The target is a (2Fe-2S) ferredoxin from Pseudomonadota.

Target sequence: MSRHPDDPPLYYDLHIFCCTNVRPEGHSRPSCGAAGSAALRDHMKARVKELGLTGVRVNSSACLDRCESGPVLVVYPEGIWYRCTSPAEMDAIIEQHLVAKGRARSLMLDQGDPGTE

Starting minibinder sequence: LSALLRKLLREAREIYRILAHIFSNNIPGYERMIRGQAAIMVEDFMEDNELKLSPKERREFRREGEAIANRVAQETLEALRAKAAS

Predicted complex (target, then binder):
Amino acid sequence: MSRHPDDPPLYYDLHIFCCTNVRPEGHSRPSCGAAGSAALRDHMKARVKELGLTGVRVNSSACLDRCESGPVLVVYPEGIWYRCTSPAEMDAIIEQHLVAKGRARSLMLDQGDPGTE
Amino acid sequence: LSALLRKLLREAREIYRILAHIFSNNIPGYERMIRGQAAIMVEDFMEDNELKLSPKERREFRREGEAIANRVAQETLEALRAKAAS
Repeated sequence: MSRHPDDPPLYYDLHIFCCTNVRPEGHSRPSCGAAGSAALRDHMKARVKELGLTGVRVNSSACLDRCESGPVLVVYPEGIWYRCTSPAEMDAIIEQHLVAKGRARSLMLDQGDPGTE
Repeated sequence: LSALLRKLLREAREIYRILAHIFSNNIPGYERMIRGQAAIMVEDFMEDNELKLSPKERREFRREGEAIANRVAQETLEALRAKAAS
């Protein structure tokens, strides 16, 4: 994302988007919300606050169109996608990505998958 | 209340620019996503700022905040469409 010099400063250094979409029963595609993603987002919010991480915004989102890989979240500005199915996996993302400035590689989704264009 | 709505506006602009980037090659997906995103964003905003609003004030903030968020989402959709047409 490019920025103009006259743009106002960003409010946050890092945005996380946790998909919490819930699809109607019987829908052909899975939903992150049906898989429990809201509780995982709440866990992340609590951990970020507990650790005193500043400049980090944990956002809820409607469908990010990655439902088959869900529950999904994405970290911006870098655009790193994760599948997160448990509080322990969320803790790994927090520690390895947000704190250590690395990546939770075993949880990363393949961004170049031809079937997700 | 107007200071909070201005903060919401600035956050919405930042958030929808990112969401538009996520959907840069999937405008129909963006259109579907924004149908529900304003309500989600306003609820997150009220929770994150620990707003202590009466039920009446909360309904008013939701209404006004969702209108702001939807306007930003639509402006961003128009920008996406213009970029795709060029």

Every structure and binding outcome here is a computational prediction, not a measurement.

What happens to binding when the binder changes I to Y at position 18 and D to E at position 44?

Prediction: It likely goes up. On the binder's first helix, Y18 keeps the isoleucine's contacts with target M1, H15, F17 and Y76 and also reaches P77. On the second helix, E44 still bonds to target K45 and S60, trading a salt bridge with R41 for a hydrogen bond to N59. Extra reach may help at either site, and both mutations carry forward into the running best.

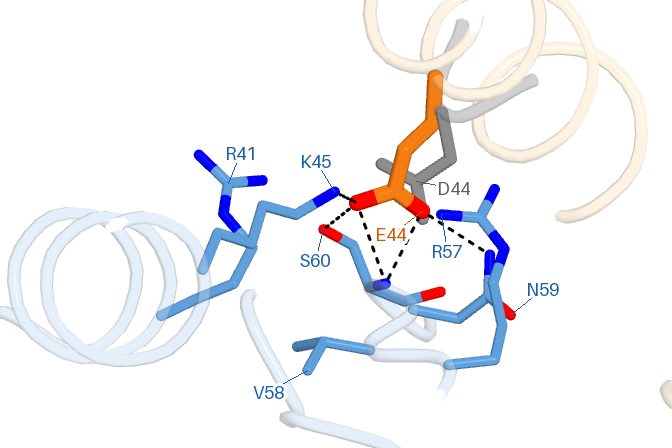
D to E at position 44, with the old side chain gray, the new one orange and target residues, including K45, N59 and S60, blue. The close-ups each come from a single predicted structure, whose polar contacts are dashed; the discussion ignores those that don't recur across predictions.

Is it a gain or a loss to change I to R at position 15, R to K at 17, L to Y at 19 and F to G at 23?

Prediction: Seemingly a large loss. The variant finds no reliable placement on the target. In the running best, I15 and L19 cover target F17 while F23 meets target L64, so adding charge and removing a ring may spoil a largely hydrophobic patch.

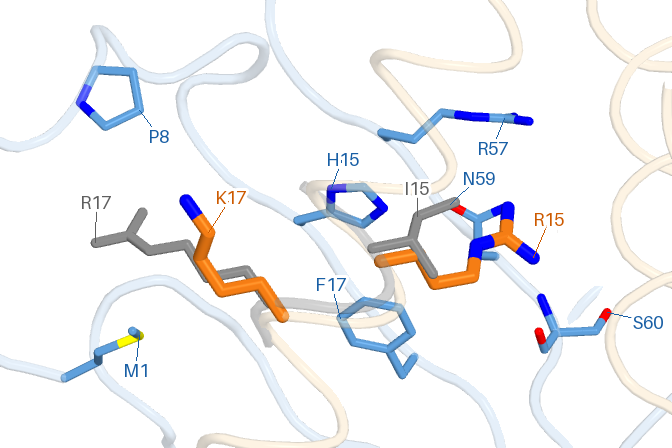
I to R at position 15 and R to K at 17, overlaid on the earlier pose near target M1, H15 and F17.

Does changing Y to Q at position 18 and E to S at 50 weaken or strengthen the association?

Prediction: Weakens it, in the model. Q18 still touches target H15, F17 and Y76 but gives up M1 and P77. In a binder loop, S50 cannot keep the glutamate's salt bridge to target K49. Either loss could be responsible.

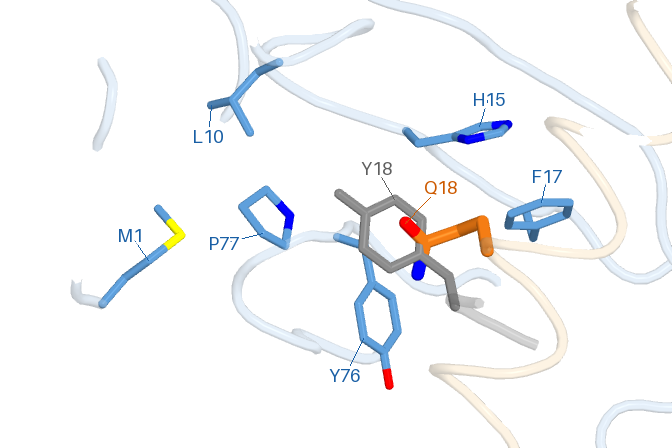
Y to Q at position 18, beside target M1, H15, F17, Y76 and P77.

What happens to binding with I to V at position 15, Y to I at 18, E to D at 44 and K to R at 83?

Prediction: It likely goes down. V15 keeps only target F17, I18 lets go of target M1 and P77, and D44 no longer reaches target N59. Position 83, on the third helix, has no lasting contact either way, so the smaller interface side chains are the likelier cause.

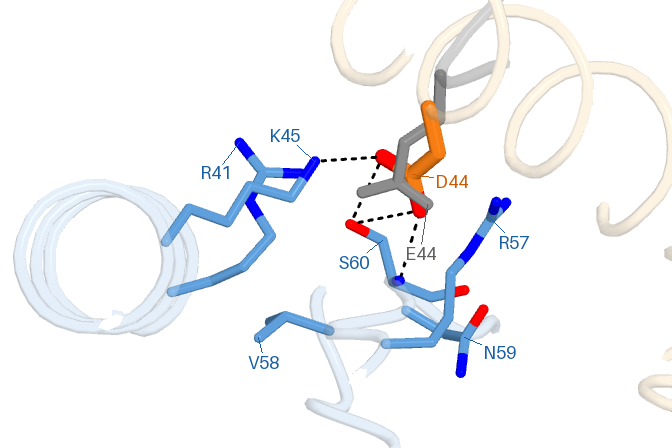
E to D at position 44, beside target K45, N59 and S60.

Is the variant with Y to I at position 18 and F to L at 45 a gain or a loss?

Prediction: Seemingly a loss. I18 retains target M1 this time but misses P77, and L45 loses the phenylalanine's glancing contact with target R57. This fits a preference for tyrosine at 18, although position 45 may contribute.

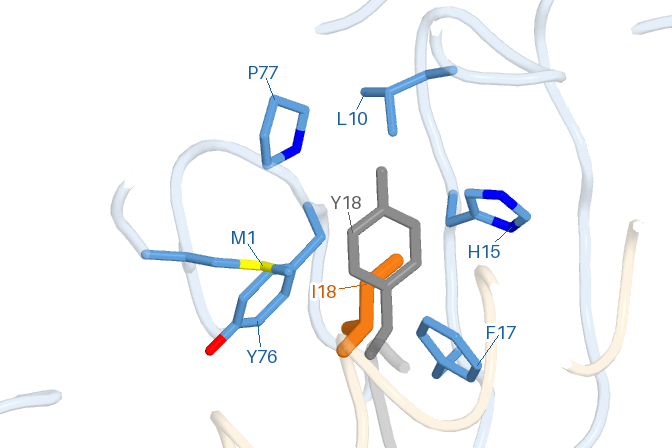
Y to I at position 18, among target M1, H15, F17, Y76 and P77.

Does changing R to Y at position 10 and I to V at 15 weaken or strengthen the association?

Prediction: Likely neither, so the running best stands. Y10 lies against target Y11, as the arginine does. V15 gives up target H15 and N59 but stays on F17, suggesting that a small hydrophobic side chain is enough here.

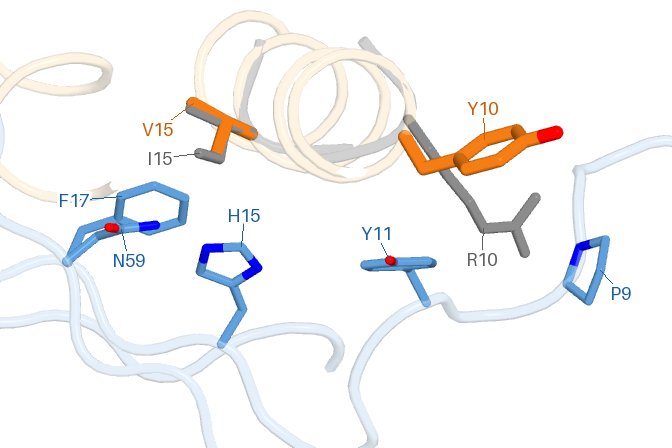
I to V at position 15 and R to Y at 10, near target Y11, H15 and F17.

What happens to binding with E to L at position 14 and Y to I at 18?

Prediction: It likely goes down. Binder E14 hydrogen-bonds to target H15 and to the backbone of Y11 and Y12. Leucine still touches Y11, but its side chain cannot make those bonds. I18 also loses target M1 and P77, so the cost cannot be assigned to one mutation.

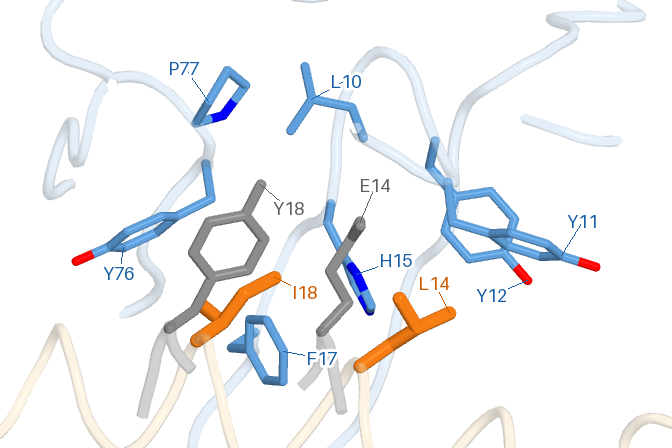
Y to I at position 18 and E to L at 14, near target Y11, Y12, H15 and Y76.

Is it a gain or a loss to change R to E at position 10, E to R at 11, R to A at 17 and E to W at 50?

Prediction: Seemingly a large loss. Binder E11 pairs with target R57 and hydrogen-bonds to Y12, whereas R11 sets one positive charge beside another. E10 leaves target Y11, and A17 and W50 forfeit salt bridges to target D7 and K49, respectively. Disrupted charge pairing is a plausible explanation.

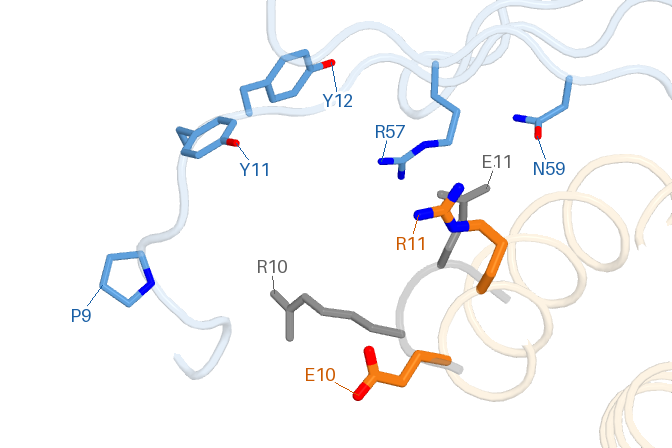
E to R at position 11 and R to E at 10, near target Y11, Y12 and R57.

Does changing Y to I at position 18 and H to S at 21 weaken or strengthen the association?

Prediction: It is expected to weaken it. Binder H21 rests against target M1 and Y76 and hydrogen-bonds to the latter, while the short serine only grazes Y76. With I18 also missing target M1 and P77, this end of the helix covers less of the surface.

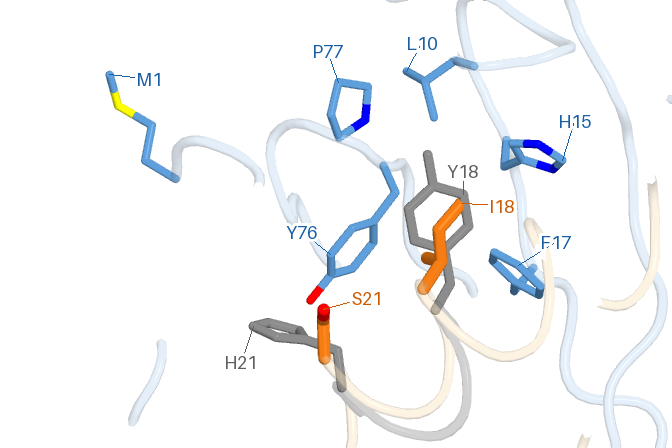
Y to I at position 18 and H to S at 21, near target M1, Y76 and P77.

What happens to binding with Y to I at position 18 and V to A at 42?

Prediction: It likely goes down. Neither valine nor alanine at binder position 42 holds a contact with the target. I18 again falls short of target M1 and P77, which points toward the missing ring, though an indirect effect of A42 remains possible.

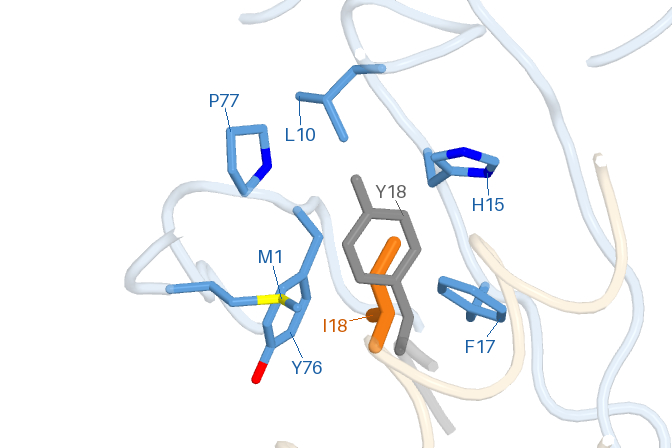
Y to I at position 18, facing target M1, H15, F17, Y76 and P77.

Is the variant with Y to I at position 18 and L to F at 19 a gain or a loss?

Prediction: Seemingly a loss. F19 extends the leucine's contact with target F17 to S61 and L64. Meanwhile, I18 loses target M1 and P77, and binder I22 parts from target L64. A ring at 19 apparently does not make up for removing the one at 18.

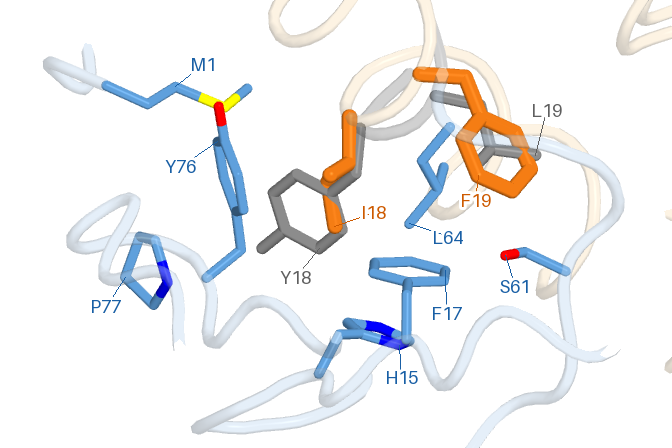
Y to I at position 18 and L to F at 19, near target F17, S61, L64 and Y76.

Does changing R to D at position 10 and I to S at 22 weaken or strengthen the association?

Prediction: Probably neither, and the mutations are not kept. D10 still touches target Y11 despite the reversed charge. S22 loses the isoleucine's contact with target L64 but stays against W81 and forms hydrogen bonds with Y76 and R66. These polar contacts may offset the lost hydrophobic packing.

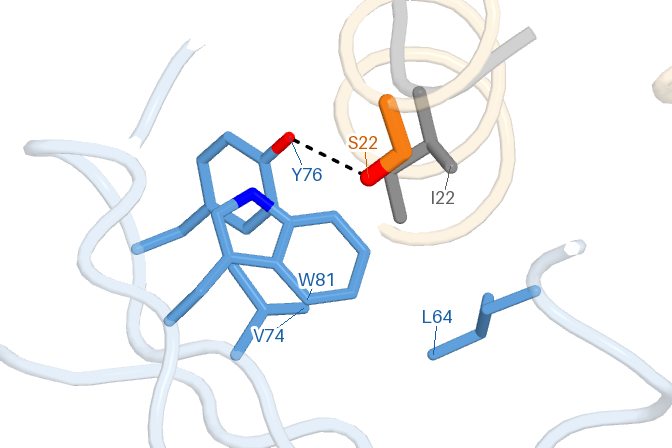
I to S at position 22, beside target L64, V74, Y76 and W81.

What happens to binding with R to Q at position 10, E to Y at 11, L to A at 19 and E to I at 44?

Prediction: It likely falls sharply. No dependable complex emerges, so only the old contacts offer clues. The mutations remove the glutamates that pair with target R57 and K45 and trim the leucine that covers target F17, perhaps stripping too much from both helices at once.

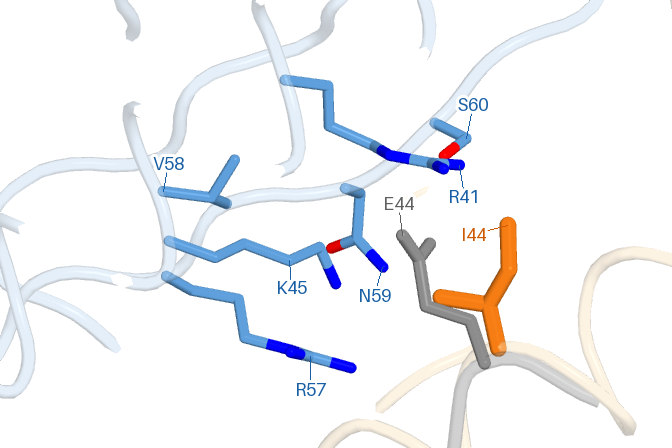
E to I at position 44, overlaid on the earlier pose near target K45, N59 and S60.

Is it a gain or a loss to change A to P at position 3, R to Y at 10, I to V at 15 and V to A at 42?

Prediction: Seemingly a gain, and all four mutations join the running best. Y10 keeps the contact with target Y11, and V15 keeps only target F17, just as when that pair alone makes no clear difference. This implicates P3, A42 or their combination with the pair. Neither has a steady hold on the target, so the contacts do not explain the improvement.

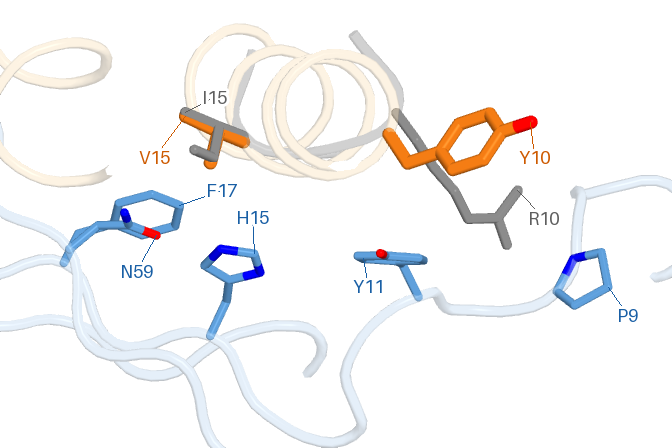
I to V at position 15 and R to Y at 10, beside target Y11, F17 and N59.

Does changing E to K at position 14, R to A at 17, Y to A at 18 and E to R at 50 weaken or strengthen the association?

Prediction: Weakens it, as modelled. K14 touches target Y11 and Y12 without the glutamate's hydrogen bonds, and A18 cannot reach target M1 or P77. The salt bridges from binder positions 17 and 50 to target D7 and K49 also vanish. Any of these losses could matter.

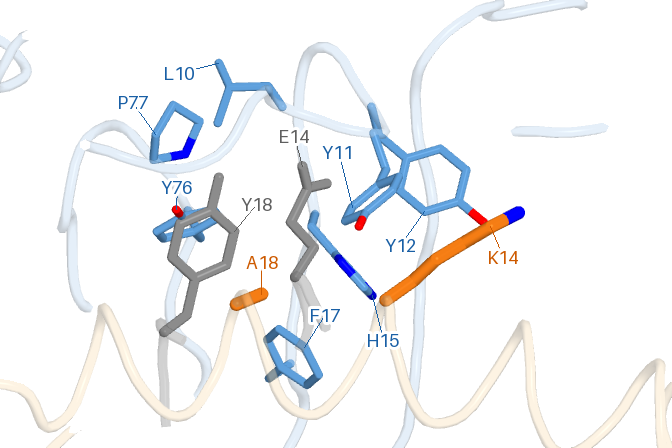
Y to A at position 18 and E to K at 14, near target Y11, Y12, H15 and Y76.

What happens to binding with H to W at position 21 and E to D at 44?

Prediction: It likely drops steeply. The binder has no convincing bound position. Tryptophan may be too bulky for the histidine's place against target M1 and Y76, while aspartate shortens the reach toward target N59. Other designs do dock with D44, which casts suspicion on W21 without isolating it.

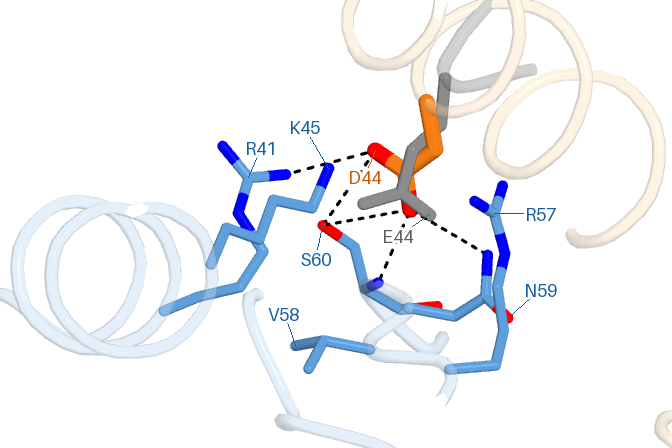
E to D at position 44, near target R41, K45, N59 and S60.

Is it a gain or a loss to change P to A at position 3, H to D at 21, S to A at 24 and E to D at 44?

Prediction: Seemingly a large loss. D21 keeps a hydrogen bond to target Y76 but loses M1. D44 keeps its bonds to target K45 and S60 but no longer nestles against N59 and S60. Binder positions 3 and 24 make no lasting contact before or after. Snug fit may matter alongside the bonds, though these modest changes hardly explain so large a drop.

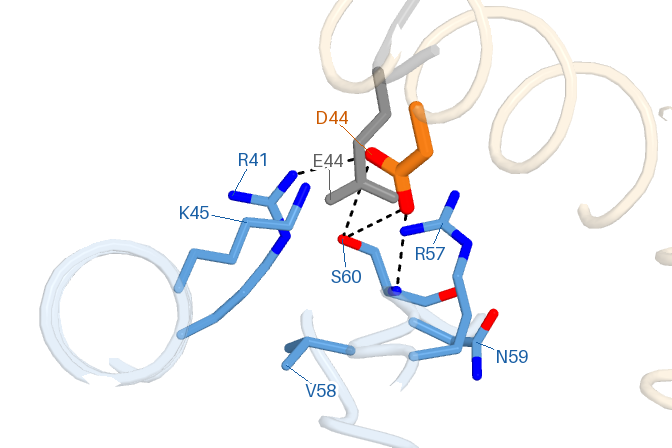
E to D at position 44, facing target K45, N59 and S60.

Does changing K to I at position 7, Y to M at 10, M to Y at 33 and E to T at 44 weaken or strengthen the association?

Prediction: It is expected to weaken it greatly. The variant cannot be placed with any confidence. In the running best, K7 and Y10 lean on target Y11, and M33 on target A62. Threonine cannot replace the salt bridge from E44 to target K45, but any of the other mutations could share the blame.

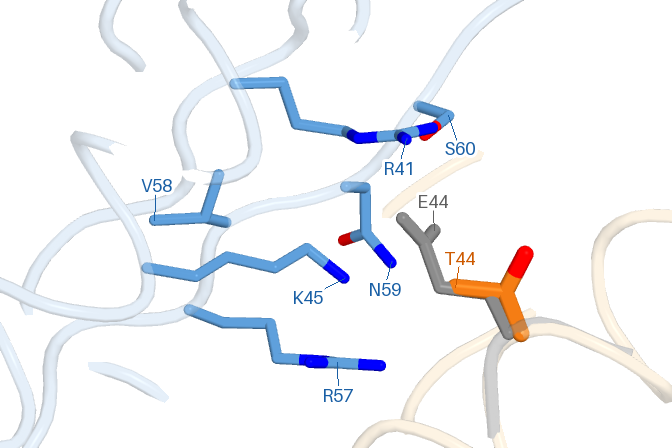
E to T at position 44, overlaid on the earlier pose near target K45, N59 and S60.

What happens to binding with V to D at position 15, H to D at 21, I to A at 34 and N to D at 70?

Prediction: It likely goes down. D15 gains hydrogen bonds to target H15 and N59 and a salt bridge to R57, but these may not repay the cost of drawing a charge out of water beside target F17. D21 loses target M1, and binder E44 swaps its salt bridge from target K45 to R41. Binder positions 34 and 70 stay out of steady contact.

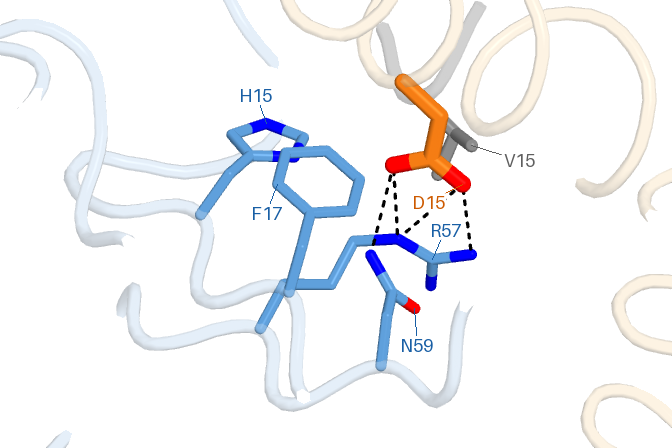
V to D at position 15, beside target H15, F17, R57 and N59.

The best design overall carries A to P at position 3, R to Y at 10, I to V at 15, I to Y at 18, V to A at 42 and D to E at 44. It is predicted to be far better than the starting binder, with a confidently modelled interface.

Final sequence: LSPLLRKLLYEAREVYRYLAHIFSNNIPGYERMIRGQAAIMAEEFMEDNELKLSPKERREFRREGEAIANRVAQETLEALRAKAAS

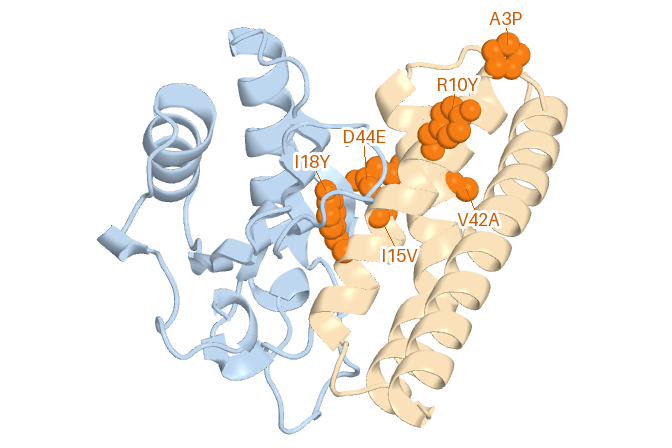
The whole final complex, with the target pale blue, the binder pale orange and side chains that differ from the start as orange spheres.

The predictions favor a binder that meets this target with two helices, though the preferences at single positions are inferred from mutations made in groups. On the first helix, they favor tyrosine at 18, spanning target M1, H15, F17, Y76 and P77, and histidine at 21 against target M1 and Y76. Valine or isoleucine at 15 and leucine at 19 suit target F17. Glutamate at 11 pairs with target R57, and glutamate at 14 bonds to target H15 and the nearby backbone. Position 10 is more forgiving, accepting arginine, tyrosine or aspartate, and position 22 appears to accept a hydrogen-bonding serine in place of isoleucine.

On the second helix, the predictions favor glutamate at 44, which engages target K45, N59 and S60 together. Binder Q37 bonds to the target backbone, and D48 pairs with target K45 and R57, although neither is varied. At the edges, binder R17 and E50 add salt bridges to target D7 and K49.

The changes to avoid, by these predictions, are smaller side chains at 18, charge at 15, replacing the histidine at 21, shortening or neutralizing the glutamate at 44, and removing or reversing the negative charges at 11 and 14.